Client: Which surface of the target does this binder cover?

Consultant: A largely helical face of a YdhG-like domain-containing protein from Actinomycetota, with nonpolar patches bordered by charged residues. The binder is a nanobody. Every structure and binding effect discussed here is computed, not measured.

Client: The target sequence is: MDCTMTDDPFSAFLTKVRDDAEATVTALDATIRQATELDRAIKWGKLTYAVNGDFHHWICATSVSKTTVTVTFHFGGLLADPDHAFRQGSSAFLRMLDFTTPESIDADLVSRMVTAAVERLDYFTAHWKEISSGAMAPSAP

The starting nanobody is: QVQLQESGGGLVQPGGSLRLSCAASGTIASMFLLGWYRQAPGKERELVASIFNNGLTVYAESVEGRFTISRDNVKNTLYLQMNSLKPEDTAMYYCRDMMSRSWGQGTQVTVSS

Folding the sequences together gives this model.
Amino acid sequence: MDCTMTDDPFSAFLTKVRDDAEATVTALDATIRQATELDRAIKWGKLTYAVNGDFHHWICATSVSKTTVTVTFHFGGLLADPDHAFRQGSSAFLRMLDFTTPESIDADLVSRMVTAAVERLDYFTAHWKEISSGAMAPSAP
Amino acid sequence: QVQLQESGGGLVQPGGSLRLSCAASGTIASMFLLGWYRQAPGKERELVASIFNNGLTVYAESVEGRFTISRDNVKNTLYLQMNSLKPEDTAMYYCRDMMSRSWGQGTQVTVSS
């Protein structure tokens, strides 16, 4: 409804977050969009990133708590994570990376996860039921 | 504390261009993340562009494709090139060291016919 009130989802999101999280959110935005020019929107109170405006199959989203800035990957459970960097969320596929400062951001890690999520999006959306049931391979470990 | 001074604002016709400058008292090469913010009357201050020490940039949707942020570490200066200006870009523009959260004093940009 309010696209006309928030023509600029990035700026609108930053207005809402604590002042000491702005630099971290901005650093994550640059890192997330470095590989691919993802669209941004505020969905569910989060700065949400999607390919070609497809927020139904969003790639990742940034949220800010009292102590951390978190990037949540929609299909994170289907991505290879050999170093066990993800924190598991409450659903089968949601995975999180937590940051407290811009200097703490592992930019190579974030970029690799975003790139993998974008490259595999069509495969995930076409086959996630078969992957969850074990009928098709998930990400290569 | 880093001290920042903006310049280059002014009155411009819609569709015109301006280039803002921000001089820093310290070496900006060591400043990890610098940004330009703007504040229109009655509105909250908002980030419009930022640039990392490695040259990577972030833009707000409303200015992407029209504004270009850059930094000259030799001259210790942050720039904002503003093209295709619209009346909606009318605001006080501020530069900021986003790590120390230090602000400049601002420079006015007015876009009107």

Consultant: We number each chain sequentially, without an antibody numbering scheme. Each candidate is made from, and compared with, the best design so far, which we call the template.

Client: The binder's Phe52, in CDR2, rests on the target's Ala27 and Ala30. After F52I, does predicted binding go down?

Consultant: No, it goes up, and this becomes the template. Ile52 keeps only Ala27. The binder's Val58 gains the target's Asp29, while its Glu46 and Leu47 lose contacts with Ser11, and its Tyr59 loses a backbone hydrogen bond to Arg40. A smaller side chain may settle better here, but the contacts alone don't explain the gain.

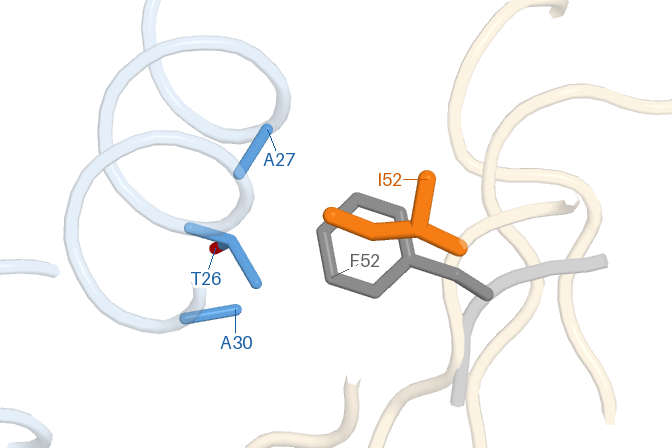
F52I beside the target's Thr26, Ala27 and Ala30, with the old side chain gray, the new one orange and target residues blue. In every panel, a dashed line is a polar contact in that particular model; the description keeps to bonds found in a majority of the models.

Client: In CDR2, Leu56 touches the target's Ala30, Thr31 and Gln34, and Val58 its Phe10, Thr26, Asp29 and Ala30. What is your verdict on L56I with V58S?

Consultant: Unfavourable; predicted binding falls. There is no reliable placement to read contacts from. Isoleucine branches nearer the backbone and serine offers less nonpolar surface, but their effects can't be separated.

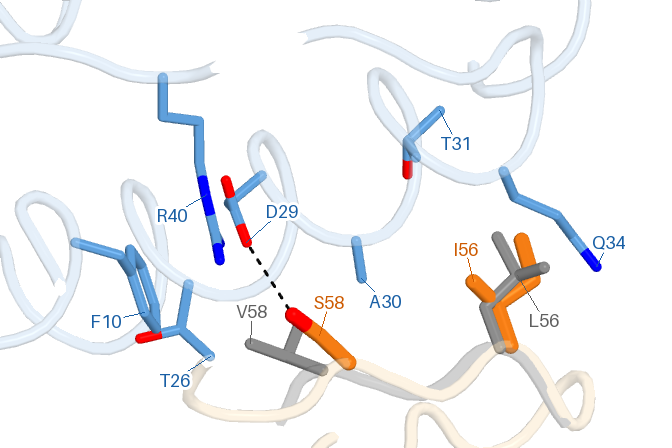
L56I and V58S with the target's Phe10, Thr26, Asp29, Ala30, Thr31 and Gln34.

Client: Arg96, in CDR3, forms a salt bridge with the target's Glu22. Does R96Q, with V58W at that same CDR2 site, lose or gain affinity?

Consultant: It is predicted to lose a great deal, and its position on the target is uncertain. Glutamine lacks the charge for a salt bridge, and tryptophan may crowd the site.

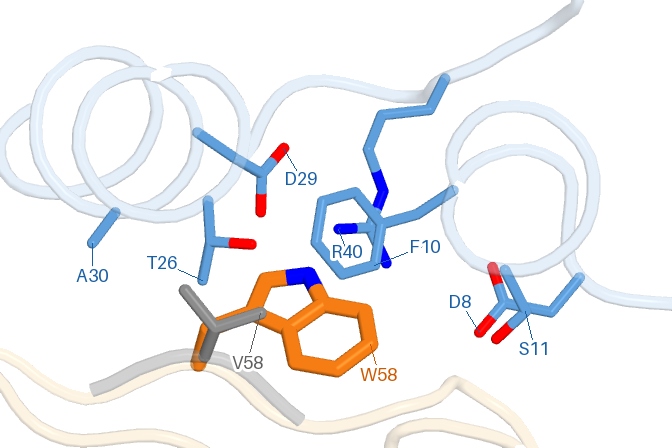
V58W, laid onto the template's pose, near the target's Phe10, Thr26, Asp29 and Ala30.

Client: Met99, in CDR3, lies against the target's Pro102. Does M99F push affinity up or down?

Consultant: Sharply down in the prediction, with no trustworthy binding arrangement. This is a lone substitution, so I infer that methionine's slim, flexible chain fits where a rigid ring does not.

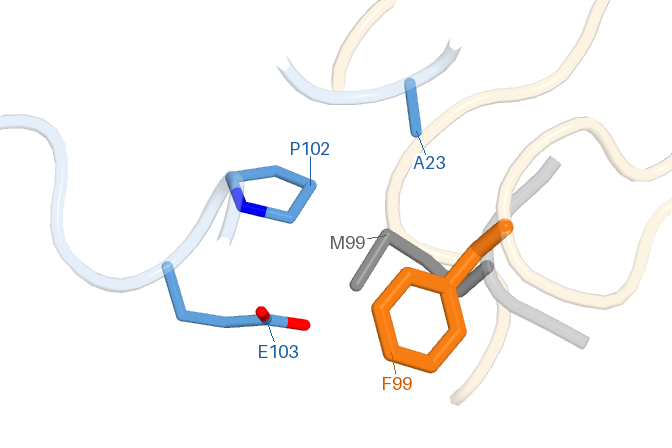
M99F near the target's Ala23, Pro102 and Glu103.

Client: Arg101, in CDR3, makes a salt bridge with the target's Asp19 and touches Asp20. Is a candidate with R101G and V58S a stronger binder?

Consultant: No, it is predicted to be much weaker, and its docking is unresolved. Glycine removes a positive charge beside acidic residues and may loosen the loop, though Ser58 could contribute too.

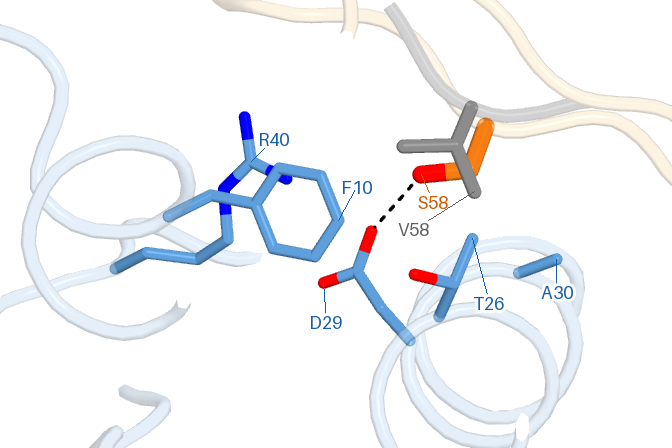
V58S with the target's Phe10, Thr26, Asp29, Ala30 and Arg40.

Client: Thr57, in CDR2, only grazes the target's Ala30, while Val58 lies against the helices. After T57Y with V58Y, does binding go down?

Consultant: Yes, predicted binding drops steeply, with no dependable complex. Two adjacent aromatic rings may be too bulky here.

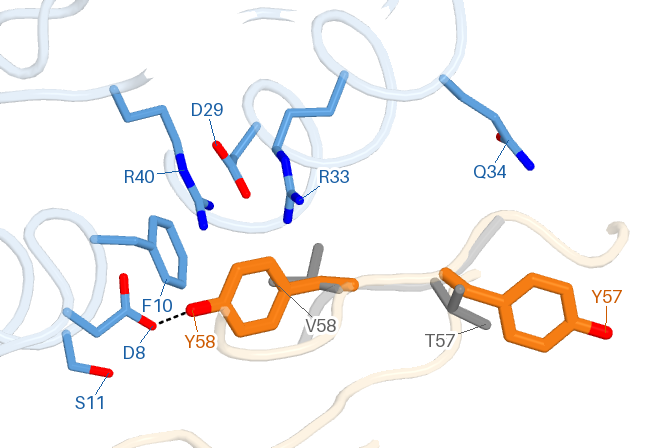
T57Y and V58Y near the target's Phe10, Asp29, Arg33, Gln34 and Arg40.

Client: Phe32, in CDR1, covers the target's Pro102 and Glu103. What is your verdict on F32L plus R96Y, at the Glu22 salt bridge?

Consultant: Very unfavourable; predicted binding falls far, and the new contacts are unclear. Aromatic rings often stack well on proline, so losing that ring, the arginine's charge, or both could matter.

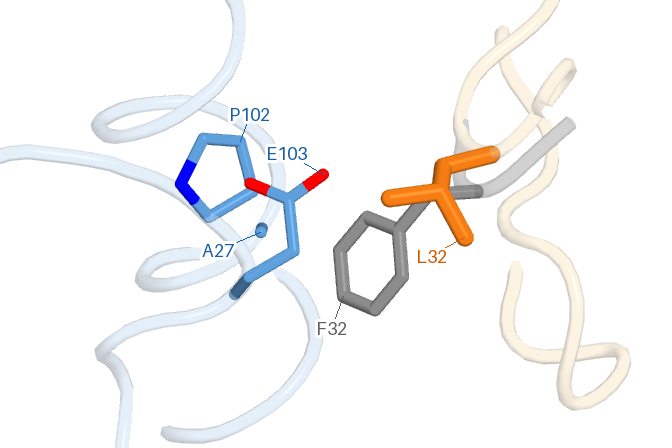
F32L beside the target's Ala27, Pro102 and Glu103.

Client: Does L56I, by the target's Ala30, Thr31 and Gln34, combined with M99L, by its Pro102, lose or gain affinity?

Consultant: It loses heavily in the prediction, without a well-defined orientation. Both substitutions stay hydrophobic, which suggests that shape matters at one site or both.

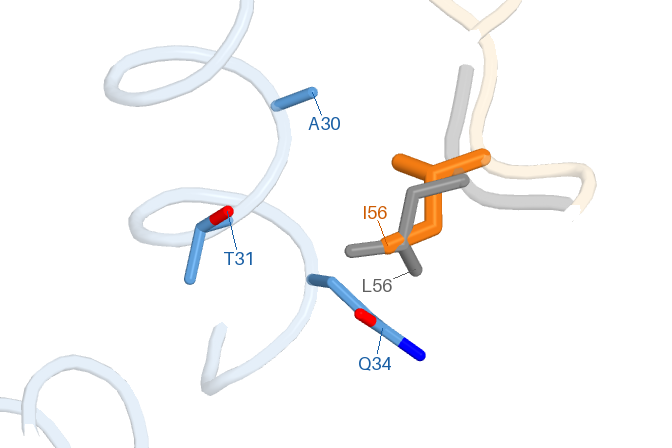
L56I with the target's Ala30, Thr31 and Gln34.

Client: And does L56I paired with R96N, opposite the target's Glu22, push affinity up or down?

Consultant: Far down, as modelled, and the placement is again doubtful. Asparagine is short and neutral, so it cannot replace the salt bridge, but Ile56 may share the blame.

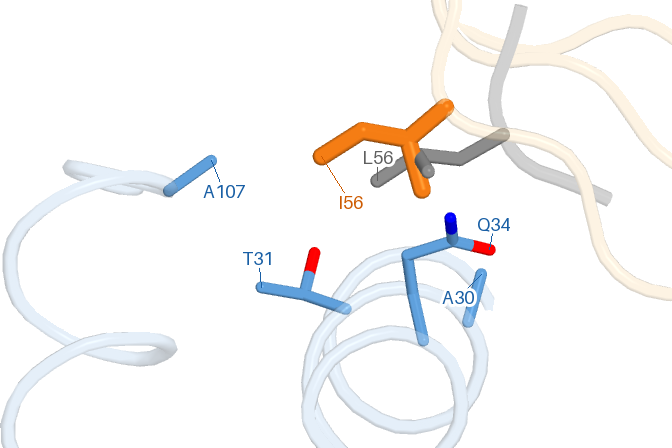
L56I near the target's Ala30, Thr31, Gln34 and Ala107.

Client: In CDR2, Ile52 touches the target's Ala27, and Tyr59 just brushes its Arg40. Is I52L with Y59F a stronger binder?

Consultant: Yes, it is predicted to be stronger and becomes the template. Leu52 still meets Ala27, and Phe59 still skims Arg40. These unchanged contacts don't explain the gain, and neither substitution can take sole credit.

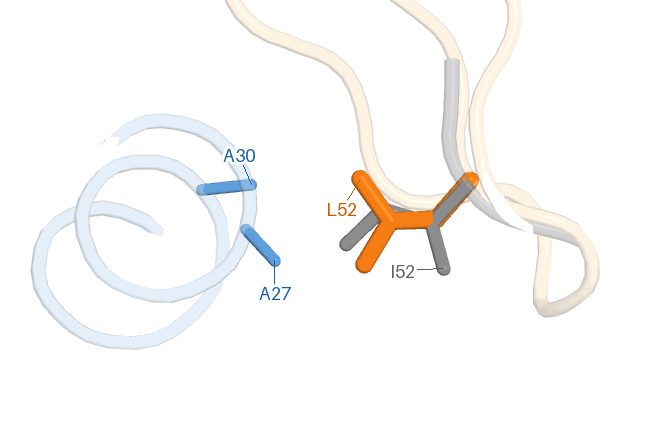
I52L beside the target's Ala27 and Ala30.

Client: Val58 now sits on the target's Phe10, Thr26 and Ala30. After V58I, does binding go down?

Consultant: Yes, predicted binding declines. Ile58 keeps Phe10 and Thr26 but loses Ala30. Even one extra carbon seems to fit this site less well.

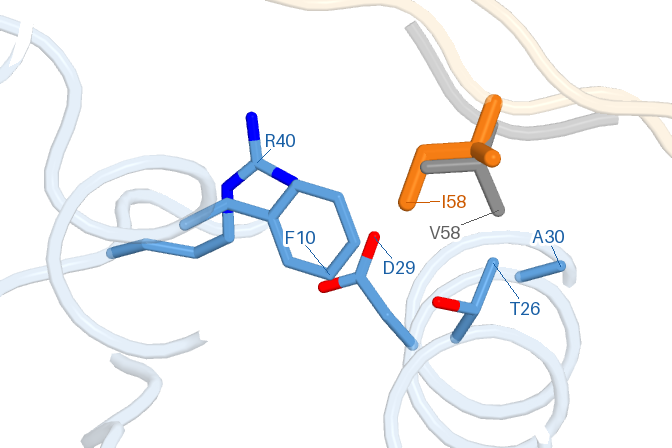
V58I with the target's Phe10, Thr26, Asp29, Ala30 and Arg40.

Client: Ser50, in CDR2, makes only faint contact with the target's Thr26. What is your verdict on S50N?

Consultant: Strongly unfavourable; predicted binding falls a long way. Asn50 presses on Thr26, but the binder's Val58 and Met98 lose that residue, and its framework Tyr37 loses a hydrogen bond to the target's Glu22. The larger side chain probably props the surfaces apart.

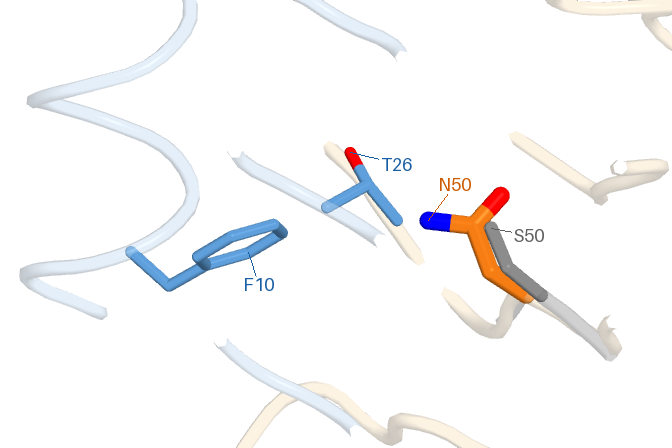
S50N beside the target's Phe10 and Thr26.

Client: Phe59 lightly touches the target's Arg40, and Arg96 still pairs with its Glu22. Does F59L with R96P lose or gain affinity?

Consultant: It is expected to lose a lot, and no clear complex emerges. Proline removes the charge and may distort the base of CDR3; the effect of Leu59 alone is unknown.

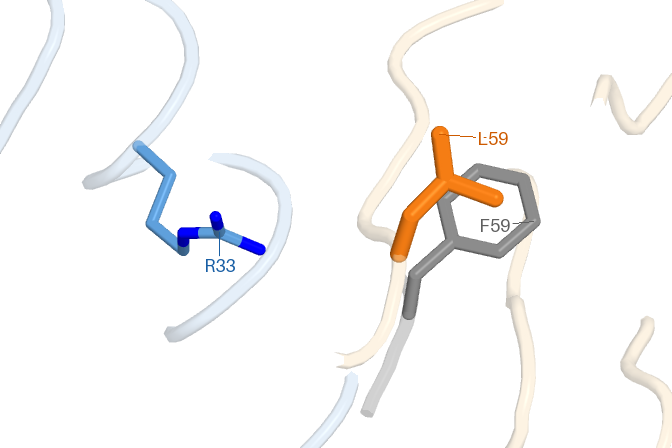
F59L near the target's Arg33.

Client: Leu33, in CDR1, nestles against the target's Ala23 and Thr26, and Arg101 touches its Asp19. Does L33R with R101Y push affinity up or down?

Consultant: Well down in the prediction, with the binding geometry in doubt. The pair puts a charge on a mostly nonpolar patch and removes one beside an aspartate; either could be costly.

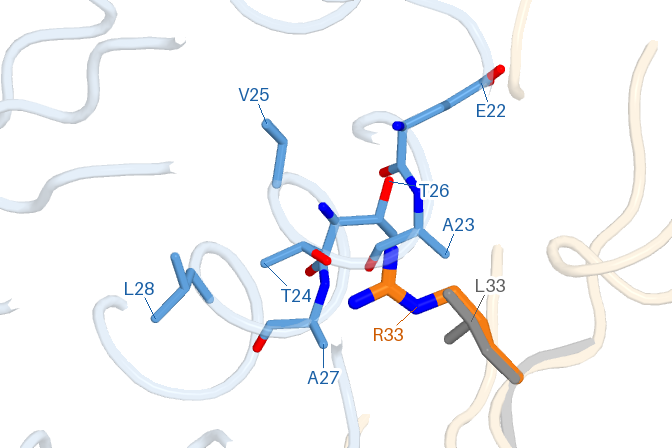
L33R, laid onto the template's pose, near the target's Glu22, Ala23, Thr26 and Ala27.

Client: Leu56 now touches the target's Ala30 and Gln34, and Val58 its Phe10, Thr26 and Ala30. Is L56Y with V58S a stronger binder?

Consultant: Yes, it is predicted to be much stronger and becomes the template. Tyr56 spans Ala30, Thr31 and Gln34. Ser58 gives up Phe10 and Thr26 but keeps Ala30 and hydrogen-bonds to the target's Asp29. Broader packing and a polar partner for the aspartate plausibly work together. Ser58 also appears in two losing candidates, so its value may depend on the residues around it.

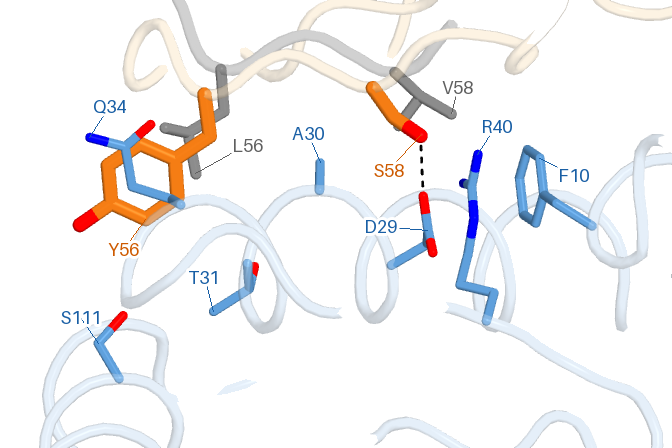
L56Y and V58S with the target's Phe10, Asp29, Ala30, Thr31 and Gln34.

Client: Which design is best overall?

Consultant: That one, carrying F52L, L56Y, V58S and Y59F relative to the start. It is predicted to bind far better, and its interface is modelled with confidence.

Its sequence is: QVQLQESGGGLVQPGGSLRLSCAASGTIASMFLLGWYRQAPGKERELVASILNNGYTSFAESVEGRFTISRDNVKNTLYLQMNSLKPEDTAMYYCRDMMSRSWGQGTQVTVSS

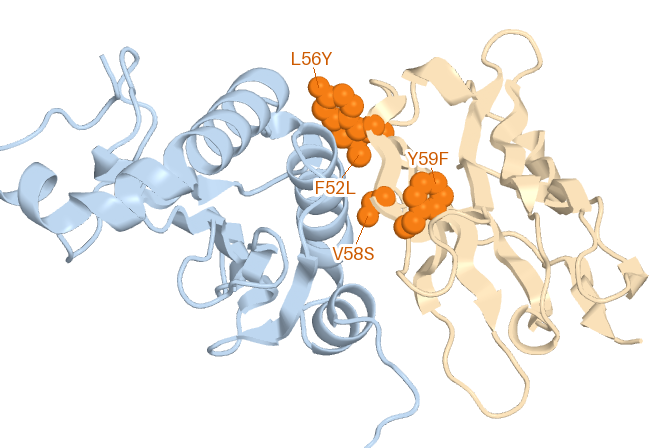
The final complex, with the target pale blue, the binder pale orange and side chains that differ from the start as orange spheres.

Client: So what does this target want from a binder?

Consultant: The predictions favor a close fit along the target's helix from Glu22 to Gln34. In CDR2, that means a small residue at 50, leucine at 52 against Ala27, and tyrosine at 56 together with serine at 58, which reaches Asp29. Phe59 accompanies them, its backbone hydrogen-bonded to the target's Arg40.

The binder's other nonpolar contacts are Leu33 and Met98 on Ala23 and Thr26, Phe32 and Met99 on Pro102 and Glu103, and framework Leu47 on Phe10 and Leu14. Among polar contacts, its Arg96 and Tyr37 engage Glu22, and Arg101 hydrogen-bonds to the backbone of Asp19. Its framework Glu61 and Glu64 pair with Arg40 and Arg33, although these glutamates are never varied.

The predictions argue against extra bulk at 50 or 58 and against phenylalanine at 99. Every candidate that introduces Ile56 or replaces Phe32, Leu33, Arg96 or Arg101 also fares worse, but always with a second substitution, so those warnings are less certain.